Reading mutations in a minibinder against a PPOX class F420-dependent enzyme

The target is a PPOX class F420-dependent enzyme from Actinomycetota.

Target sequence: MTLNPEVRRAFDSTALAHLATVLPDGSPHSIPLWVGTRGDHIVFLTGPQSRKARNLRRDPRVALSVAPADNPYQPVIVRGRVVEWIEGDAAWEIIDEISTKYIGQPYSREQDRVVLVVEAEHQTVGLT

Starting binder sequence: SMKEVIELFEALIQGQLRTRQRGLRKTSSEGKRADFRAAIADAEQMIDVVKNDSQEEVEERFF

Predicted complex (target, then binder):
């Protein structure tokens, strides 16, 4: 699904996203994290044994929201699914792009990370 | 280093907190003011985690 310009702008900004995933008992789990875009996909990084990684291996459904720092009353919301897991050098290229966006420098290699690629299935912009 | 990444991330959130505080001062609509207050509280909670939790917990929460 092509990203709406407002959604792309929000996910390309330095605002944090809040990610919802599904726990083993079907209940929701929500955390803030760094995000980016790659083409018409939303991308994020995580540890390969993190709670969000374990949840998404079992159930790929996600919801993501971003509220811009200067406009928190107009969030953008995406529902979709993880369609790809990227590891190795290709992942680290994406990780460093995300890191550079948020903090102006590459990410640390102290621990392993994977990249998850989200295809949007529904997009909502703010109060509209 | 991951310590440096986390320090720069805190600086980013501190800047976003200041932006939200300025937005609140400039806004008269009570609905929008409530949204700014919630966003300020969210930023303050993130800063608290970054400052007070272990590096491993910060990584799990945000990275």
């Amino acid at each position: 699904m092509t990203l709406n310009p407002e959604v792309r702008r929000a996910f390309d900004s330095t605002a944090l996203a809040h990610l919802a995933t599904v726990l083993p008992d079907g209940s929701p789990h929500s955390i803030p994290l760094w995000v980016g875009t790659r083409g018409d996909h939303i991308v994020f990084l995580t540890g390969p044994q993190s709670r969000k990684a374990r949840n998404l291996r079992r159930d790929p459904r996600v919801a993501l929201s971003v509220a811009p720092a200067d406009n928190p009353y107009q969030p953008v919301i995406v529902r979709g699914r993880v369609v790809e897991w990227i590891e190795g050098d290709a992942a680290w290229e994406i990780i460093d792009e995300i890191s550079t966006k948020y903090i102006g420098q590459p990410y640390s290699r102290e621990q392993d990370r994977v990249v998850l690629v989200v295809e949007a299935e529904h997009q909502t912009v703010g109060l509209t | 280093s991951m310590k440096e990444v986390i320090e720069l991330f805190e600086a980013l959130i501190q800047g976003q907190l200041r932006t939200r505080q300025r937005g609140l001062r400039k806004t008269s609509s009570e609905g929008k003011r409530a949204d700014f207050r919630a966003a300020i509280a969210d930023a303050e909670q993130m800063i608290d985690v970054v400052k007070n939790d272990s590096q491993e917990e910060v990584e799990e929460r945000f990275f």

All structures and changes in binding described here are computed, and none has been checked by experiment.

The binder's first residue, Ser1, only grazes the target's Ser108 and Glu110. What does S1L do?

Prediction: The variant is less likely to bind, by the model, and cannot be placed reliably on the target. Leucine may suit these polar neighbours poorly. The starting design remains the incumbent, the best so far and the base for the next variant.

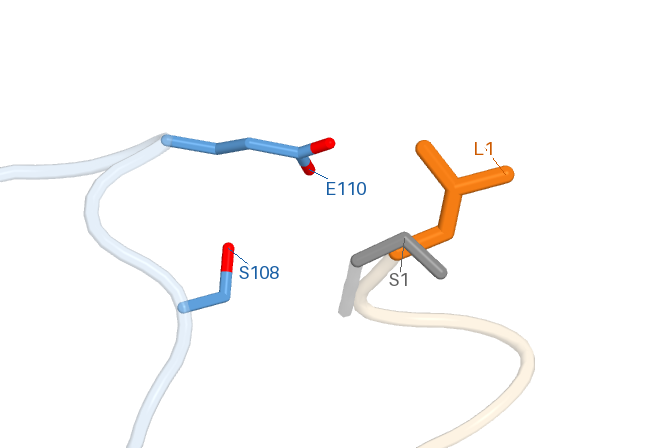
S1L beside target Ser108 and Glu110, with the old side chain gray, the new one orange and target residues blue. The close-ups each come from a single predicted structure, whose polar contacts are dashed; the discussion ignores those that don't recur across predictions.

Leu12 in the binder's first helix rests against target Tyr102, while Phe36 in its second helix meets target Asp70, Pro72 and Tyr73. How does L12I+F36Y fare?

Prediction: Computed affinity falls, and the binding arrangement is uncertain. Isoleucine branches closer to the backbone and tyrosine adds a hydroxyl. Either could disturb the fit, but their effects cannot be separated.

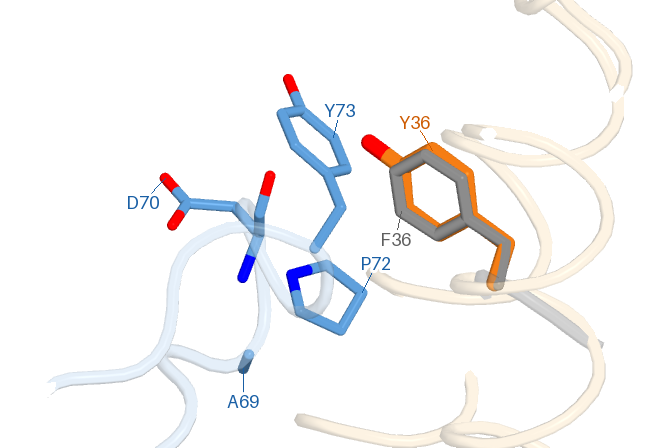
F36Y, overlaid on the incumbent's pose, with target Ala69, Asp70, Pro72 and Tyr73.

Asp42, in the binder's second helix, brushes target His18. What happens when D42N removes its charge?

Prediction: Modelled binding is about the same, so the incumbent stays. Asn42 touches His18 just as lightly, suggesting that the charge contributes little.

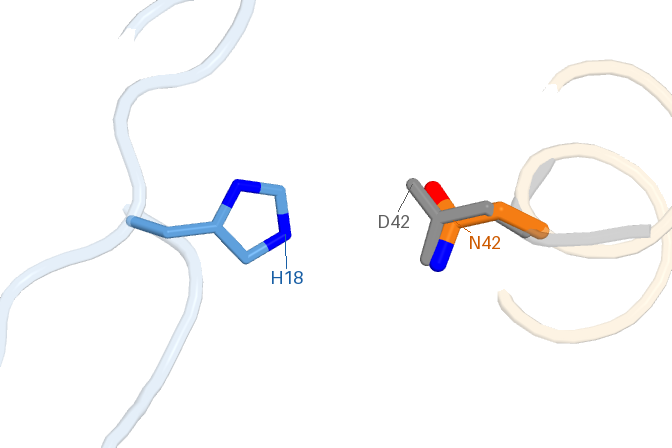
D42N next to target His18.

Val5, in the binder's first helix, sits against target Ile103 and Tyr107. Does the extra carbon of V5I matter?

Prediction: Expected affinity hardly moves, and the mutation is not kept. Ile5 meets the same partners, while a backbone hydrogen bond from binder Met2 to target Ser108 is lost. Valine may already supply the packing this spot can use.

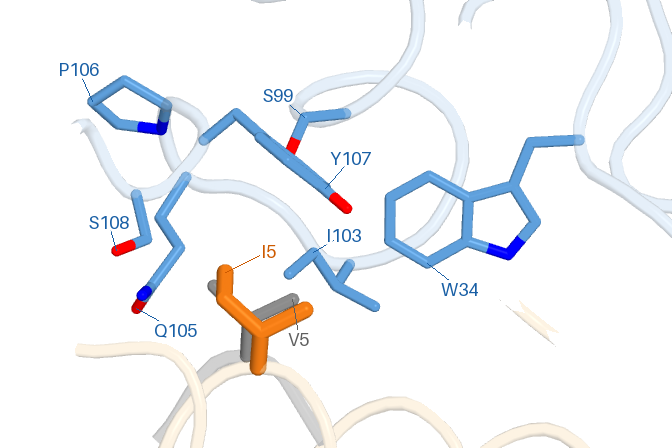
V5I among target residues including Trp34, Ile103 and Tyr107.

One turn along, binder Leu8 contacts target Ile103 and Gln105. What follows from L8M?

Prediction: The variant is predicted to bind more weakly and has no dependable placement. Methionine is also nonpolar, so leucine's branched, less flexible shape may be what counts.

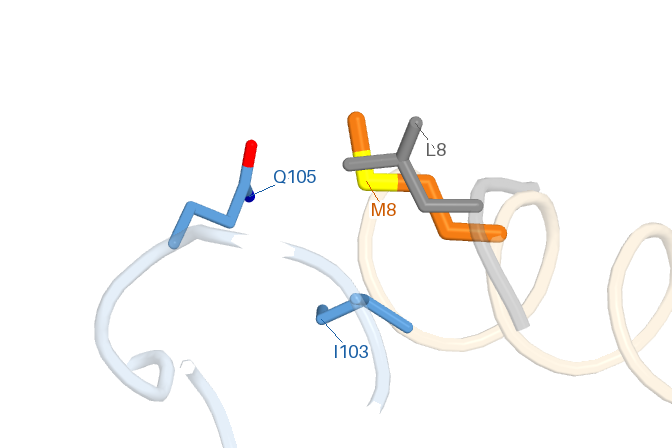
L8M with target Ile103 and Gln105.

On the same binder helix, Glu4 lies against target Gln105, and Val5 against target Ile103 and Tyr107. What comes of E4L+V5L?

Prediction: Predicted binding is weaker, with no trustworthy contacts to inspect. Losing the charge at position 4 or reshaping position 5 could be responsible, but neither mutation is tested alone.

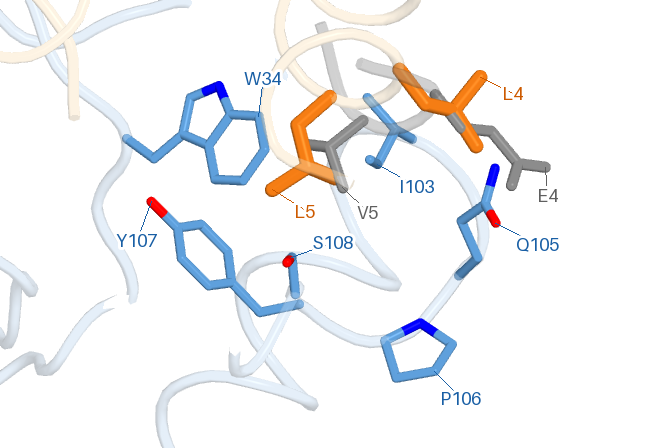
E4L+V5L near target residues including Ile103, Gln105 and Tyr107.

Gln16, in the binder's first helix, hydrogen-bonds to the backbone of target Thr14 and leans on target Ala69. How does Q16F compare?

Prediction: Predicted affinity falls, and the model cannot settle on a pose. Phenylalanine has no polar group to keep that hydrogen bond, which is a plausible cause, as is its bulk.

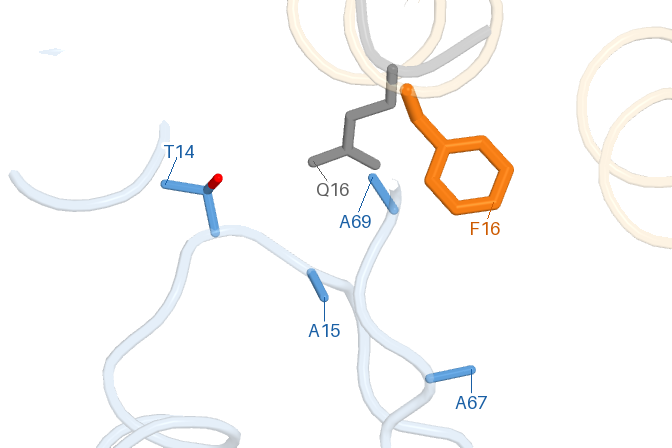
Q16F, overlaid on the incumbent's pose, with target Thr14, Ala15, Ala67 and Ala69.

Glu60, in the binder's third helix, touches target Ser50 and hydrogen-bonds to the backbone of target Arg51, while its own backbone bonds to target Lys52. What is the effect of E60Q?

Prediction: By the model, binding is less likely and its geometry unclear. Glutamine keeps the size but loses the charge, so this site probably prefers a carboxylate, a good partner for backbone NH groups among basic residues.

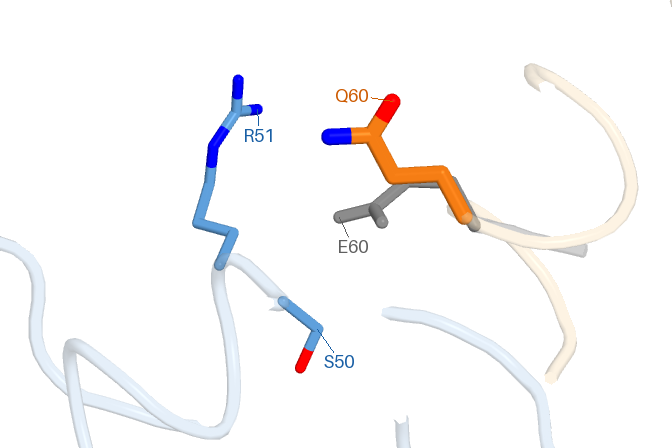
E60Q beside target Ser50 and Arg51.

Return to binder Leu12 and its contact with target Tyr102. What does L12K bring?

Prediction: Computed binding is weaker, and no reliable complex emerges. A charged amine is costly to shield from water, which may make lysine a poor substitute here.

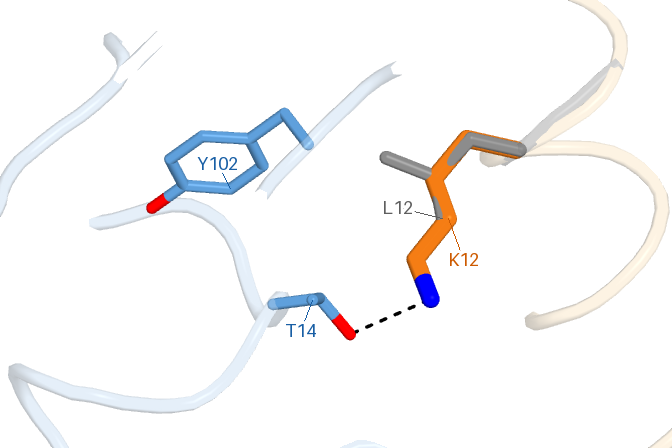
L12K with target Thr14 and Tyr102.

Asp35, in the binder's second helix, lies against target Tyr73. Does D35M change things?

Prediction: The variant is predicted to bind about as well as the incumbent and is set aside. Met35 still contacts Tyr73, suggesting that this position has little preference between an acid and a long nonpolar chain.

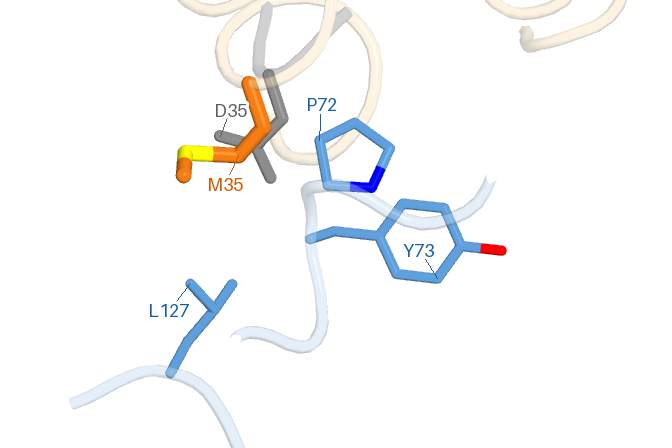
D35M with target Pro72, Tyr73 and Leu127.

Binder Lys32, a turn earlier, also touches target Tyr73. What happens when K32A shortens it?

Prediction: Predicted affinity is essentially level, and the incumbent stands. Ala32 still reaches Tyr73, so the long chain and its charge appear dispensable.

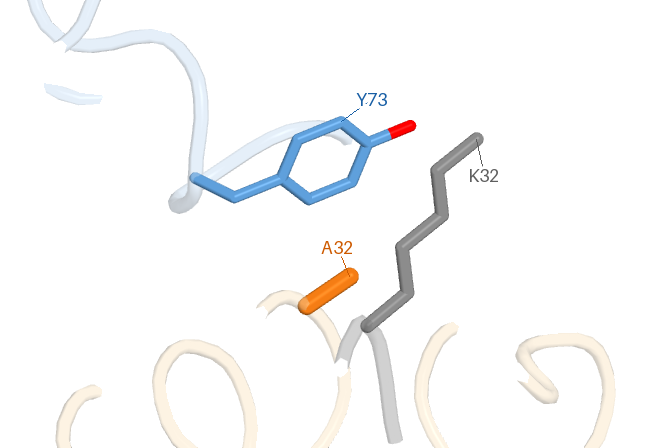
K32A beside target Tyr73.

Arg61, in the binder's third helix, makes only glancing contact with target Ile31 and Pro32. How does R61Q fare?

Prediction: The variant is predicted to bind far more tightly and becomes the incumbent. Gln61 lightly touches the same residues, plus target Leu33 and Lys52. Such faint contacts do not explain so large a gain, though removing a positive charge near Lys52 may help.

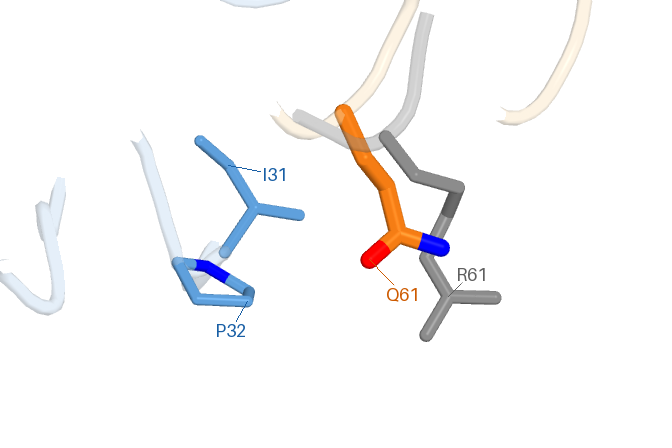
R61Q with target Ile31 and Pro32.

In this new incumbent, Arg20 of the first helix rests on target Ala69, and binder Phe36 on target Pro72 and Tyr73. What does R20E+F36V do?

Prediction: Modelled affinity falls sharply, leaving no credible pose. Valine probably cannot cover the surface that the ring does, and glutamate might be repelled by target Asp70. The loss cannot be assigned to either alone.

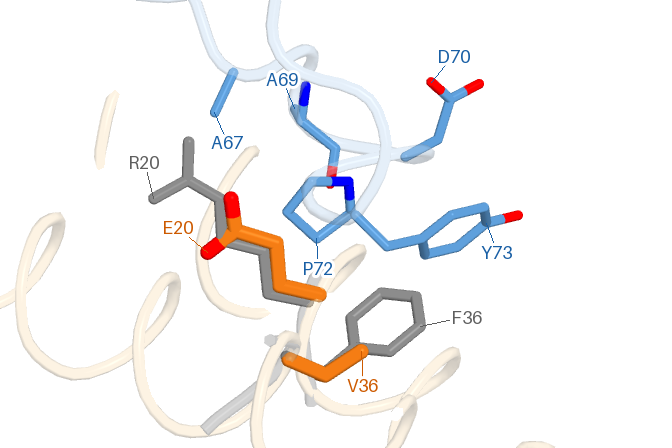
R20E+F36V, overlaid on the incumbent's pose, with target Ala67, Ala69, Asp70, Pro72 and Tyr73.

Binder Gln16 now hydrogen-bonds to both the backbone and side chain of target Thr14 and touches target Ala69, while binder Asp35 meets target Tyr73. What comes of Q16H+D35A?

Prediction: Predicted binding is stronger, and both mutations join R61Q in the incumbent. His16 keeps the glutamine's contacts and adds packing against Thr14. Ala35 reaches target Pro72 as well as Tyr73, and the backbone of binder Gln61 gains a hydrogen bond to target Lys52. Histidine may fit because, unlike phenylalanine, its ring can hydrogen-bond, while alanine favors a helix more than aspartate does. Either or both could account for the gain.

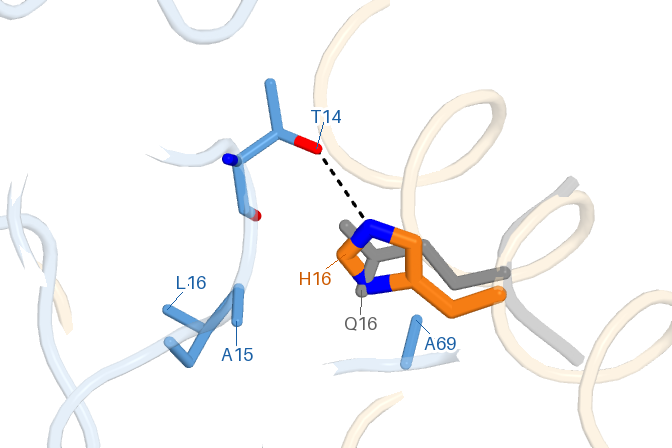
Q16H with target Thr14, Ala15, Leu16 and Ala69.

Binder Arg20 still leans on target Ala69. What is the effect of R20A?

Prediction: Predicted affinity rises, and R20A is carried forward. Ala20 only skims Ala69, but binder Thr19 gains contact with it. Elsewhere, binder Glu59 comes close to the like charge of target Glu110. These mixed changes offer no clear explanation, although a small side chain may let the helix seat more comfortably.

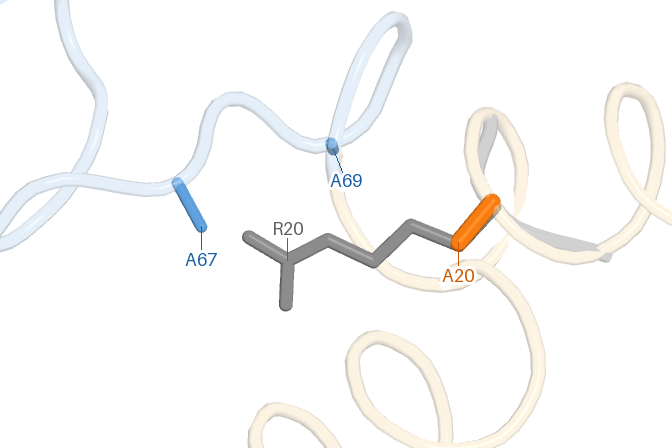
R20A beside target Ala67 and Ala69.

Binder Phe36 now lies across target Asp70, Pro72 and Tyr73. How does F36K compare?

Prediction: The variant is far less likely to bind, by the model, and its placement is unresolved, so the incumbent stays. Any attraction to Asp70 seems insufficient to replace a flat ring against proline and tyrosine.

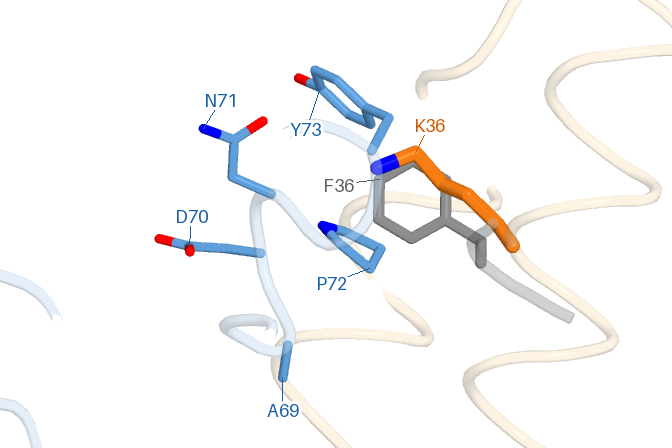
F36K, overlaid on the incumbent's pose, with target Ala69, Asp70, Asn71, Pro72 and Tyr73.

The best design overall is Q16H+R20A+D35A+R61Q, which is predicted to bind far more tightly than the start and has a confidently modelled interface.

Final sequence: SMKEVIELFEALIQGHLRTAQRGLRKTSSEGKRAAFRAAIADAEQMIDVVKNDSQEEVEEQFF

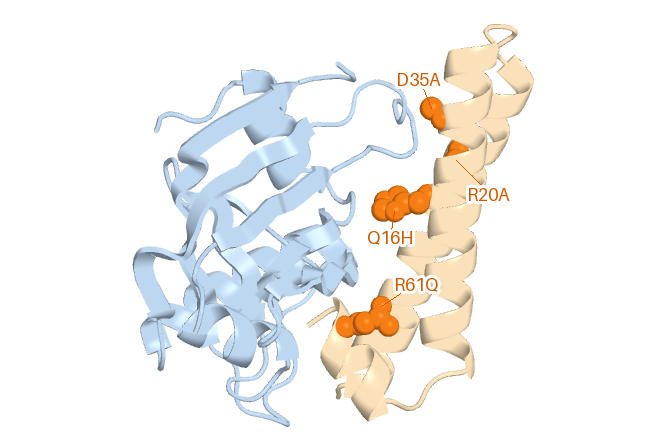
The final complex, with the target pale blue, the binder pale orange and side chains that differ from the start as orange spheres.

What, then, does this target want from a binder? Along the first helix, the predictions favor nonpolar side chains of particular shapes: valine or isoleucine at position 5 against target Ile103 and Tyr107, leucine at 8 against Ile103 and Gln105, and leucine at 12 against Tyr102. Position 16 appears to need a hydrogen-bonding group for target Thr14, and alanine is preferred to arginine at 20.

On the second helix, they favor Phe36 against the target loop bearing Pro72 and Tyr73. Every variant that replaces it has weaker predicted binding, though only F36K isolates the position. Binder positions 32, 35 and 42 are more tolerant. On the third helix, they favor acidic Glu60 at the backbone of target Arg51, followed by neutral Gln61. Binder Met2, Phe9, Met46, Phe62 and Phe63 add nonpolar contacts across target Leu16, Pro32, Trp34 and Tyr107, but no variant tests them.

The predictions argue against leucine at binder position 1, methionine at 8, lysine at 12 or 36, phenylalanine at 16, glutamine at 60 and arginine at 61.